Designing a minibinder against LSm4

The target was U6 snRNA-associated Sm-like protein LSm4 from Dothideomycetes, a member of a family of ring-forming, RNA-binding proteins.

Target sequence: MLVELKSGETLNGHLVASDTWMNLTLKEVVQTSPDGDRFWRLPEVYVRGNNVRAPPPPLSLPSCSSCR

Starting binder, a helical chain of 94 residues: SERRRLIQDLEKLILYMIVEANRTGSEDLKAGVQFFLALLEALRERRVAEAKRLVRSDGFRRHRATNRREFPREYADSADAFLDALDAYVRRLQ

Predicted complex (target, then binder):
Amino acid sequence: MLVELKSGETLNGHLVASDTWMNLTLKEVVQTSPDGDRFWRLPEVYVRGNNVRAPPPPLSLPSCSSCR
Amino acid sequence: SERRRLIQDLEKLILYMIVEANRTGSEDLKAGVQFFLALLEALRERRVAEAKRLVRSDGFRRHRATNRREFPREYADSADAFLDALDAYVRRLQ
Repeated sequence: MLVELKSGETLNGHLVASDTWMNLTLKEVVQTSPDGDRFWRLPEVYVRGNNVRAPPPPLSLPSCSSCR
Repeated sequence: SERRRLIQDLEKLILYMIVEANRTGSEDLKAGVQFFLALLEALRERRVAEAKRLVRSDGFRRHRATNRREFPREYADSADAFLDALDAYVRRLQ
């Protein structure tokens, strides 16, 4: 799952937990700098929910006429 | 794969719920986040009996109703259709 922060950084990892303040816990994260030039791997990252930059894209629906 | 798509879409739904709960302060959305995280974990860990129990629970119905009430209409319709598909998928698991 890709999470974009208001800073412009991106986190690509797996959402595993949240708390009562809506902070996220992600695991197996690759963090990428805003310019995309640097990245680093983190086993676990805690993210404040209000640092997440925008609602995620709309959910995918089955739209292929030959698909389910 | 169907499983992978459904897991990815569930992650997106939870993230949207987190963002909305944080923006509005809705306690009902916060509770829904915890419920769908438990379902997500059950699906990732292939805990079929637990996943089935969760989609059949009153919690599943209650948090879907919260989403219908609190999401923008287009997103609520999309999320509800997704959760119908997820429910059907879970009920077919062995």

The site on the target comprised strand residues M1 to V3, G13 to D19, M22 and L24, helical G49 and N50, and loop residues including V52 and the prolines P55 to P58. The binder faced it with helices 1, 2 and 5. All structures and effects on binding were computed, and none was tested by experiment. Each variant was compared with its parent, the best design up to that point.

Variant 1. The model suggested that I to W at position 18, with R to W at position 44, greatly hindered recognition of the target. Binder I18 had rested against target M22 and L24, while binder R44 hydrogen-bonded to the backbone of target L15. The variant could not be placed reliably. Crowding or loss of that bond may have been responsible, but the two mutations were not separated.

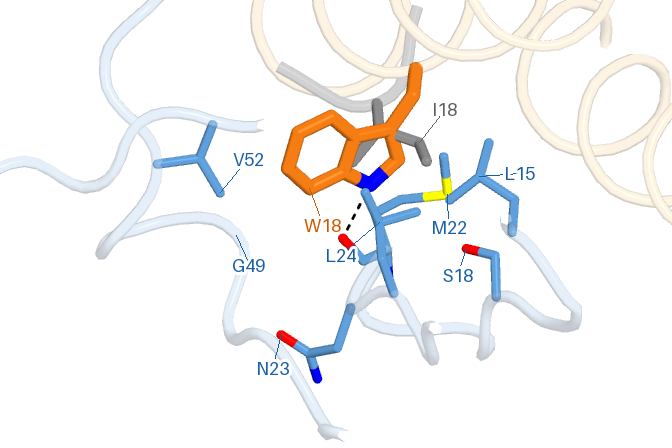
I to W at position 18 near target M22 and L24, with the old side chain gray, the new one orange and target residues blue. Dashes in these pictures mark polar contacts in a single prediction; the discussion ignores those that don't recur across predictions.

Variant 2. With R to M at position 44 and Y to A at position 75, the parent was predicted to remain the better binder. Binder M44 could not keep the hydrogen bond and only grazed target L15. Binder Y75 had lain against target P58, whereas A75 scarcely reached P57. New contacts between binder S78 and target L59 apparently did not compensate.

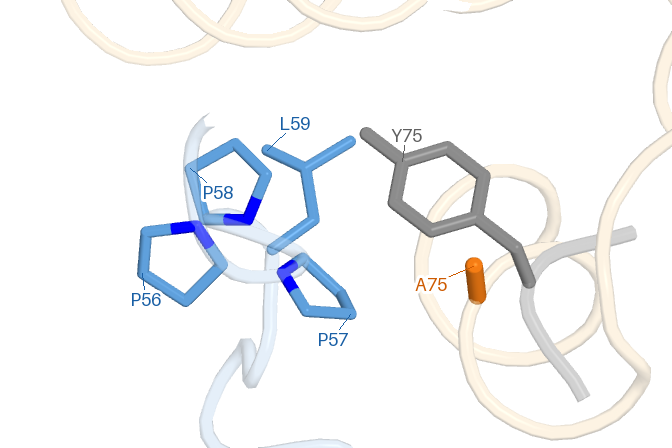
Y to A at position 75, beside target P56 to L59.

Variant 3. Following R to Y at position 44, predicted binding was reduced. The tyrosine leaned on target H14 but made no hydrogen bond to the backbone of target L15. Gains elsewhere, binder N22 against target M22 and binder S78 bonding to target P58, did not rescue it. Arginine's long reach and hydrogen-bond donors seemed to suit this strand.

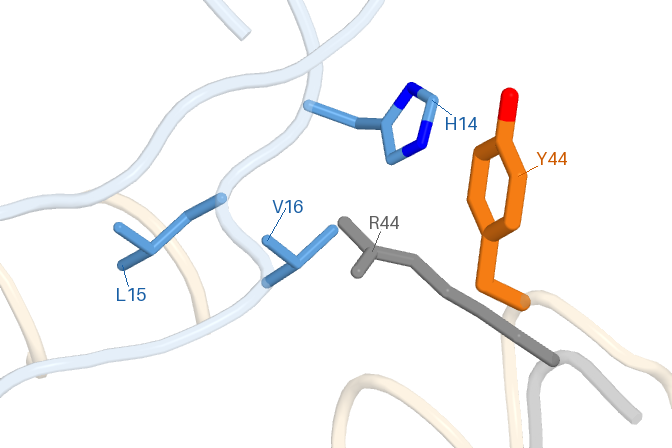
R to Y at position 44, beside target H14, L15 and V16.

Variant 4. Modelled binding under V to R at position 33 was impaired. Binder V33, on helix 2, had touched target M22, and the variant had no dependable placement. A long, charged side chain was probably a poor partner for that nonpolar methionine.

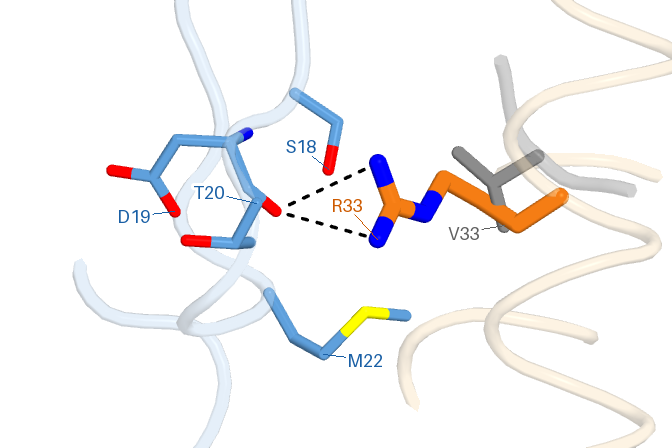
V to R at position 33, near target S18, D19, T20 and M22.

Variant 5. The model suggested that K to W at position 30 severely hindered recognition. Binder K30 had also lain against target M22, and with tryptophan the arrangement of the complex became uncertain. Lysine offers a slim, flexible hydrocarbon stem, which a rigid ring perhaps could not replace in that space.

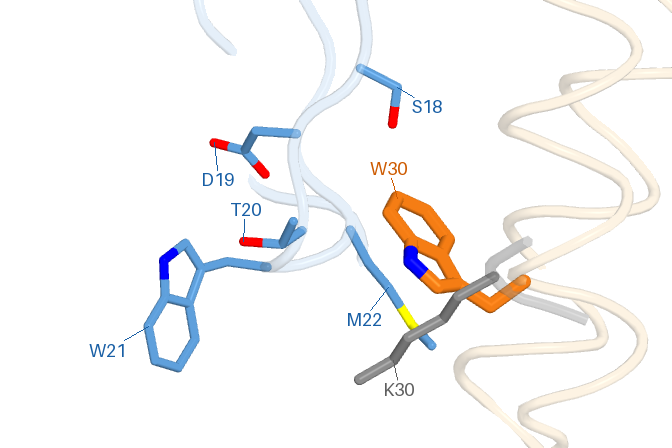
K to W at position 30, near target S18 to M22.

Variant 6. Against I to E at position 14, the parent was expected to stay the stronger binder. Both the old and new side chains touched target L15. The contact therefore survived, but placing a carboxylate against leucine likely cost more in lost hydration than it returned.

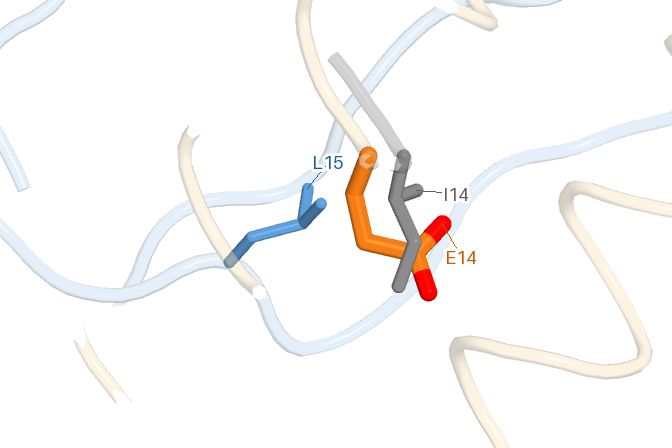
I to E at position 14, beside target L15.

Variant 7. Following D to W at position 9, computed binding was essentially unaltered. Binder D9 had only brushed target L59, whereas W9 settled against it, as did binder S78. Extra contact with this outlying residue evidently added little, and the mutation was not kept.

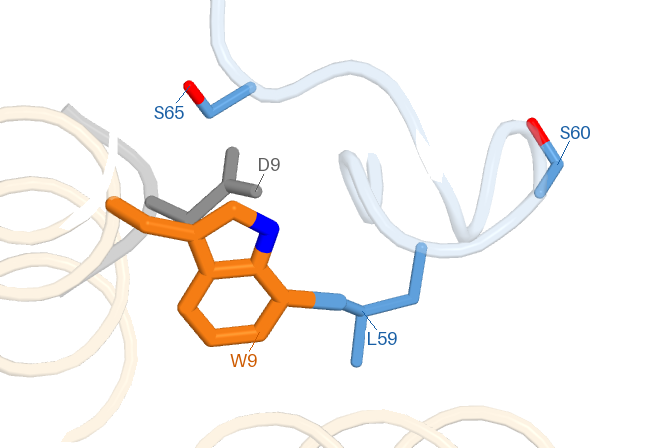
D to W at position 9, near target L59, S60 and S65.

Variant 8. Predicted binding under L to Y at position 15 and I to L at position 18 was badly impaired. Binder L15 had met target M1, and binder I18 had met target M22 and L24. No trustworthy complex emerged. Either a larger, more polar ring or altered branching could have disturbed this nonpolar patch.

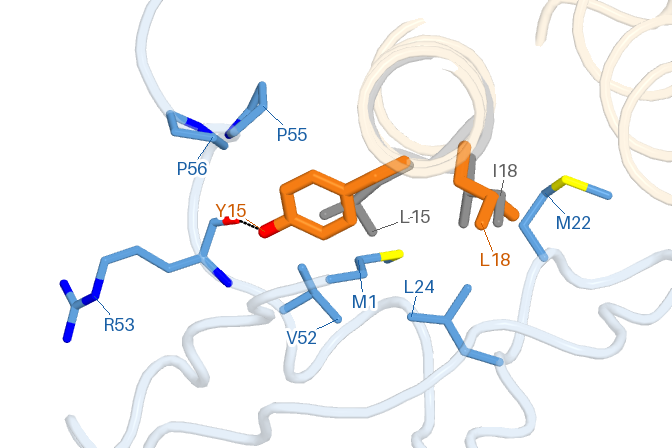
L to Y at position 15 and I to L at position 18, near target M1, M22, L24 and V52.

Variant 9. The model suggested that E to L at position 11, with I to M at position 18, strongly hindered recognition. Binder E11 had lain against target M1, and the variant's position on the target was unresolved. All three variants replacing binder I18 had fared very poorly, hinting that its shape mattered, although each carried a second mutation.

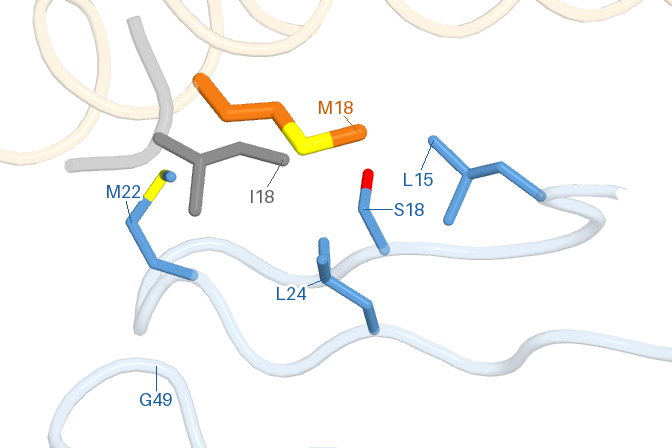
I to M at position 18, near target L15, M22 and L24.

Variant 10. With L to P at position 37, the parent was predicted to remain the better binder. Binder L37 had covered target L15, A17 and S18, while proline made only glancing contact with S18. Binder Q34 also lost its hydrogen bond to the backbone of target S18. Proline is short and may also have distorted helix 2.

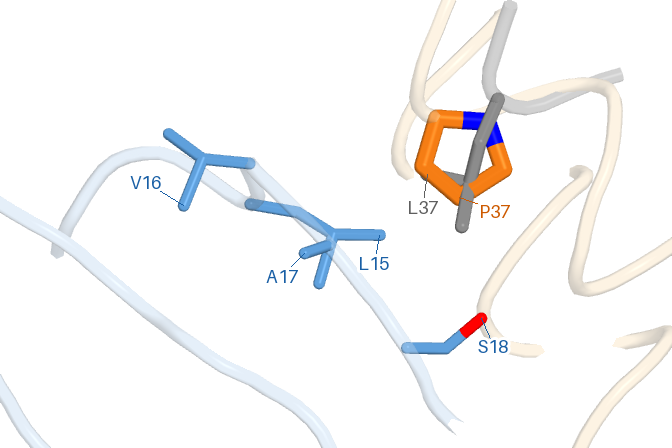
L to P at position 37, facing target L15 to S18.

Variant 11. Following L to N at position 37, predicted binding was sharply reduced. The model could not settle on where this variant sat. Asparagine is near leucine in size but polar, so both results at this position suggested that target L15, A17 and S18 needed a substantial nonpolar cover.

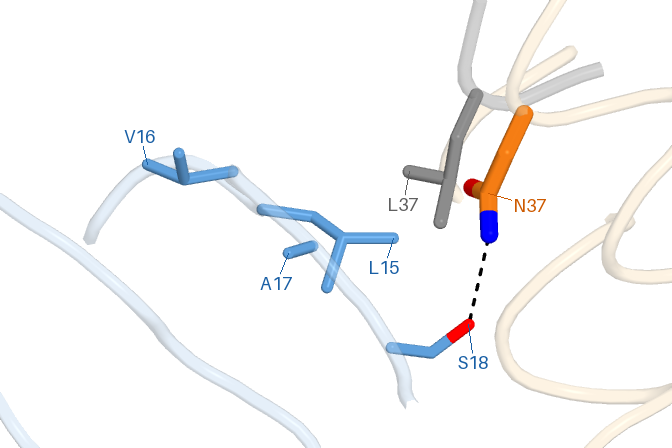
L to N at position 37, facing target L15 to S18.

Variant 12. Modelled binding under L to F at position 15 was impaired. Yet the ring added target V3, L24, V52 and P55 to the original contact with M1, and binder N22 gained packing and a backbone hydrogen bond with target M22. The contacts did not explain the decline; touching more residues did not guarantee a better fit.

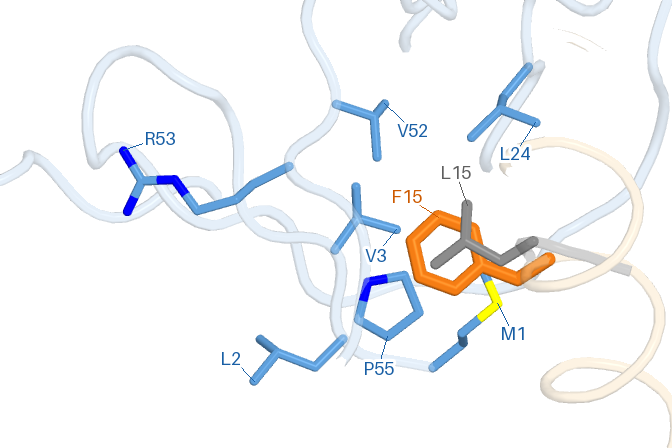
L to F at position 15, among target M1, V3, L24, V52 and P55.

Variant 13. The model suggested that E to V at position 11, with K to Y at position 30, greatly hindered recognition. The original side chains had met target M1 and M22 respectively, and the variant lacked a reliable placement. This echoed the aromatic substitution in variant 5, though position 11 may have contributed too.

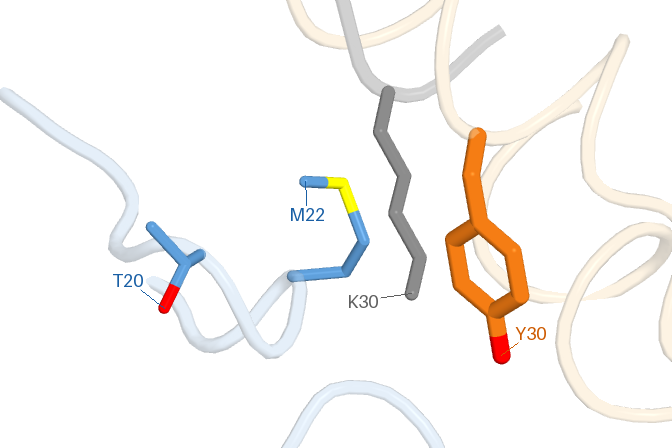
K to Y at position 30, near target T20 and M22.

Variant 14. With F to L at position 82, the parent was expected to be roughly matched as a binder. Binder F82, on helix 5, had no persistent contact with the target, and leucine only skimmed target L59. This exchange of nonpolar residues at the margin was not kept.

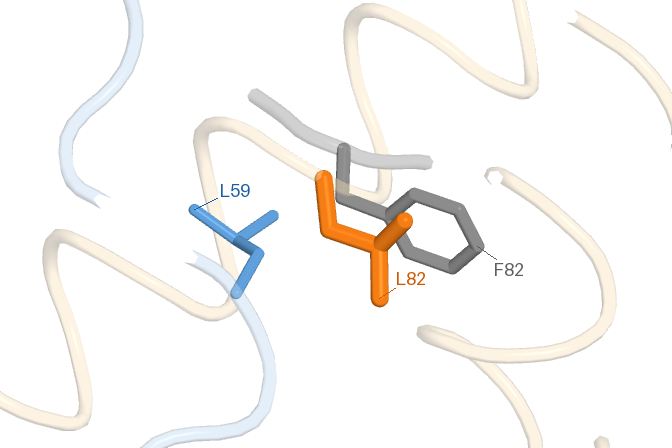
F to L at position 82, near target L59.

Variant 15. Following Y to W at position 75, predicted binding was enhanced. Binder Y75 had contacted target P58 alone, whereas W75 spread across P56, P57 and P58 and hydrogen-bonded to the backbone of P55. Binder K12 also gained target P55 and P58, and binder Y16 gained target A54. Tryptophan probably suited this loop because its broad face stacks well on prolines and its ring NH can donate a hydrogen bond. This variant became the parent.

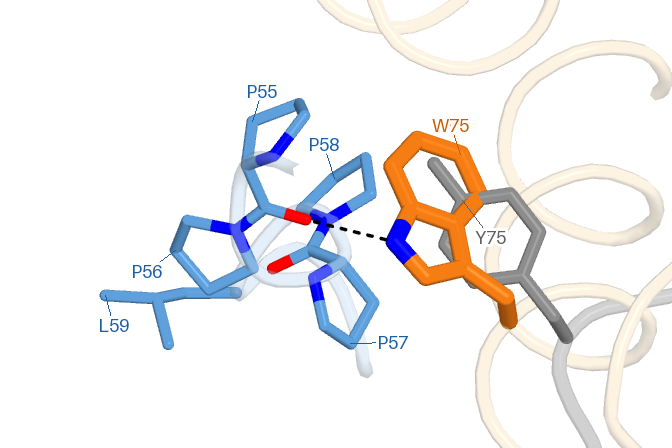
Y to W at position 75, along target P55 to L59.

Variant 16. Computed binding under D to A at position 87 was impaired. Neither side chain held a lasting contact with the target, but the newly gained contacts of binder K12 and Y16 disappeared. The effect was presumably indirect, perhaps a shift in the binder's helices.

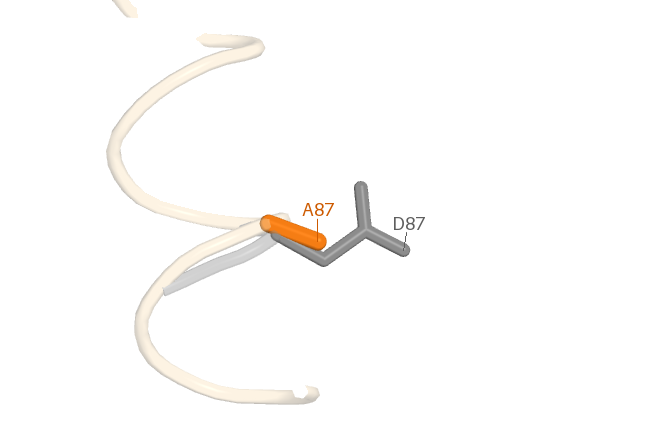
D to A at position 87, with the old binder laid onto the new pose and no target residue close enough to draw.

Variant 17. The model suggested that A to P at position 81 had little effect on recognition. Neither residue consistently touched the target. Proline often disrupts helices, but it seemed tolerated at this point in helix 5. The parent was retained.

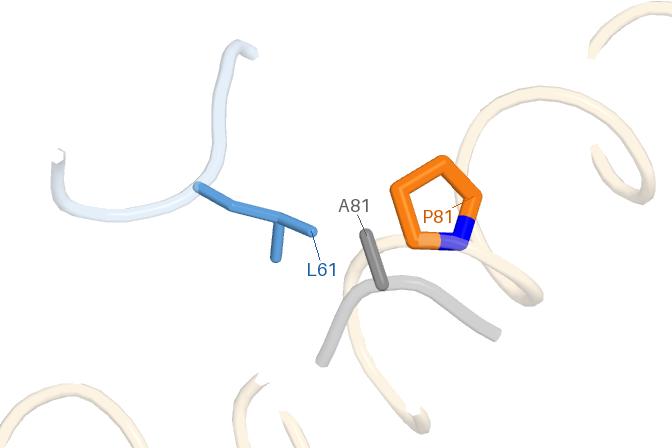
A to P at position 81, near target L61.

Variant 18. With N to V at position 22, the parent was predicted to be outperformed. In that parent, binder N22 touched target G49 and hydrogen-bonded to the backbone of target M22. Valine gave up the bond but nestled against target M22, G49 and N50. Compact nonpolar packing seemed worth more here than the polar contact, and this variant became the parent.

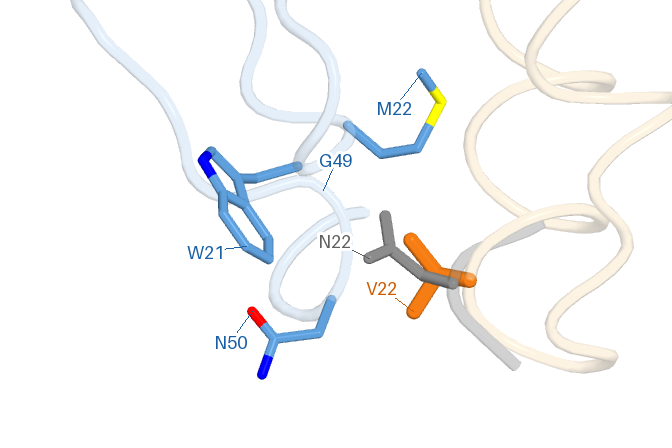
N to V at position 22, among target W21, M22, G49 and N50.

Variant 19. Following E to D at position 74 and S to W at position 78, predicted binding was enhanced. Binder D74 touched target P57, as E74 had. Binder S78 had hydrogen-bonded to the backbone of target P58, whereas W78 lay over P57 and P58. Binder W75 added packing against target P55, while binder Y16 lost target A54. A second ring on the prolines was a plausible explanation, but neither mutation was tried alone. Both were kept.

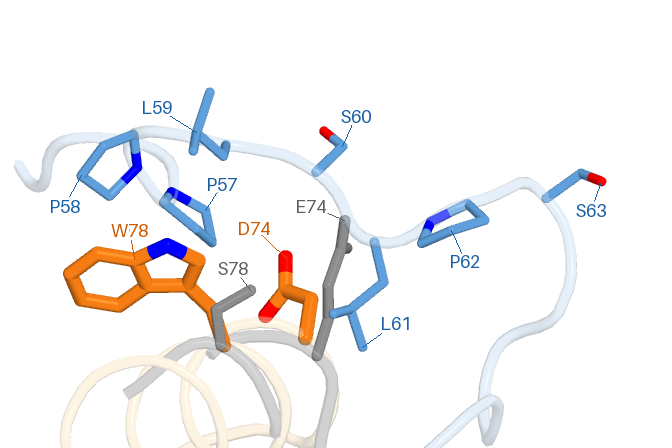
S to W at position 78 and E to D at position 74, near target P57 to S63.

Variant 19 was the best design overall, carrying V22, D74, W75 and W78. It was predicted to bind far better than the starting design, with a confidently modelled interface.

Final binder: SERRRLIQDLEKLILYMIVEAVRTGSEDLKAGVQFFLALLEALRERRVAEAKRLVRSDGFRRHRATNRREFPRDWADWADAFLDALDAYVRRLQ

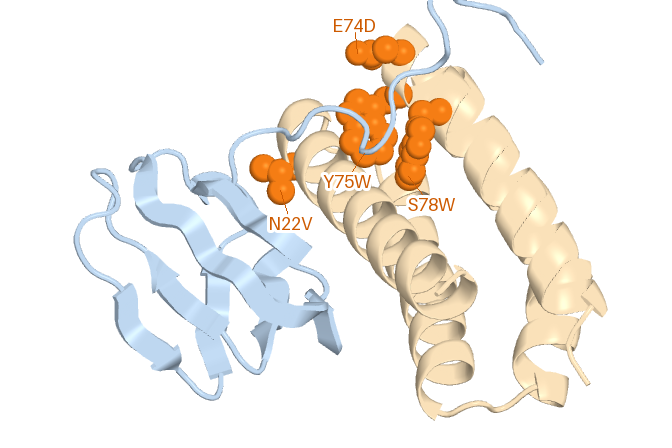
The final complex, with the target pale blue, the binder pale orange and side chains that differ from the start as orange spheres.

The predictions favored a close-fitting nonpolar center. Binder I14, L15, I18, V19, V22, V33 and L37 covered the patch that included target M1, L15, M22, L24 and V52, with the flexible K30 alongside M22. Binder R44 and Q34 supplied hydrogen bonds to the target backbone at L15 and S18, joined in the final design by binder E11 at target L15. The target's proline loop favored broad aromatic faces: tryptophan at binder position 75 and, less certainly, at 78.

The predictions argued against charge at binder positions 14 and 33, rings at 15 and 30, proline or asparagine at 37, and replacing R44 or D87. Changing I18 looked risky, though it was never tested alone, and added contact with target L59 brought no evident benefit.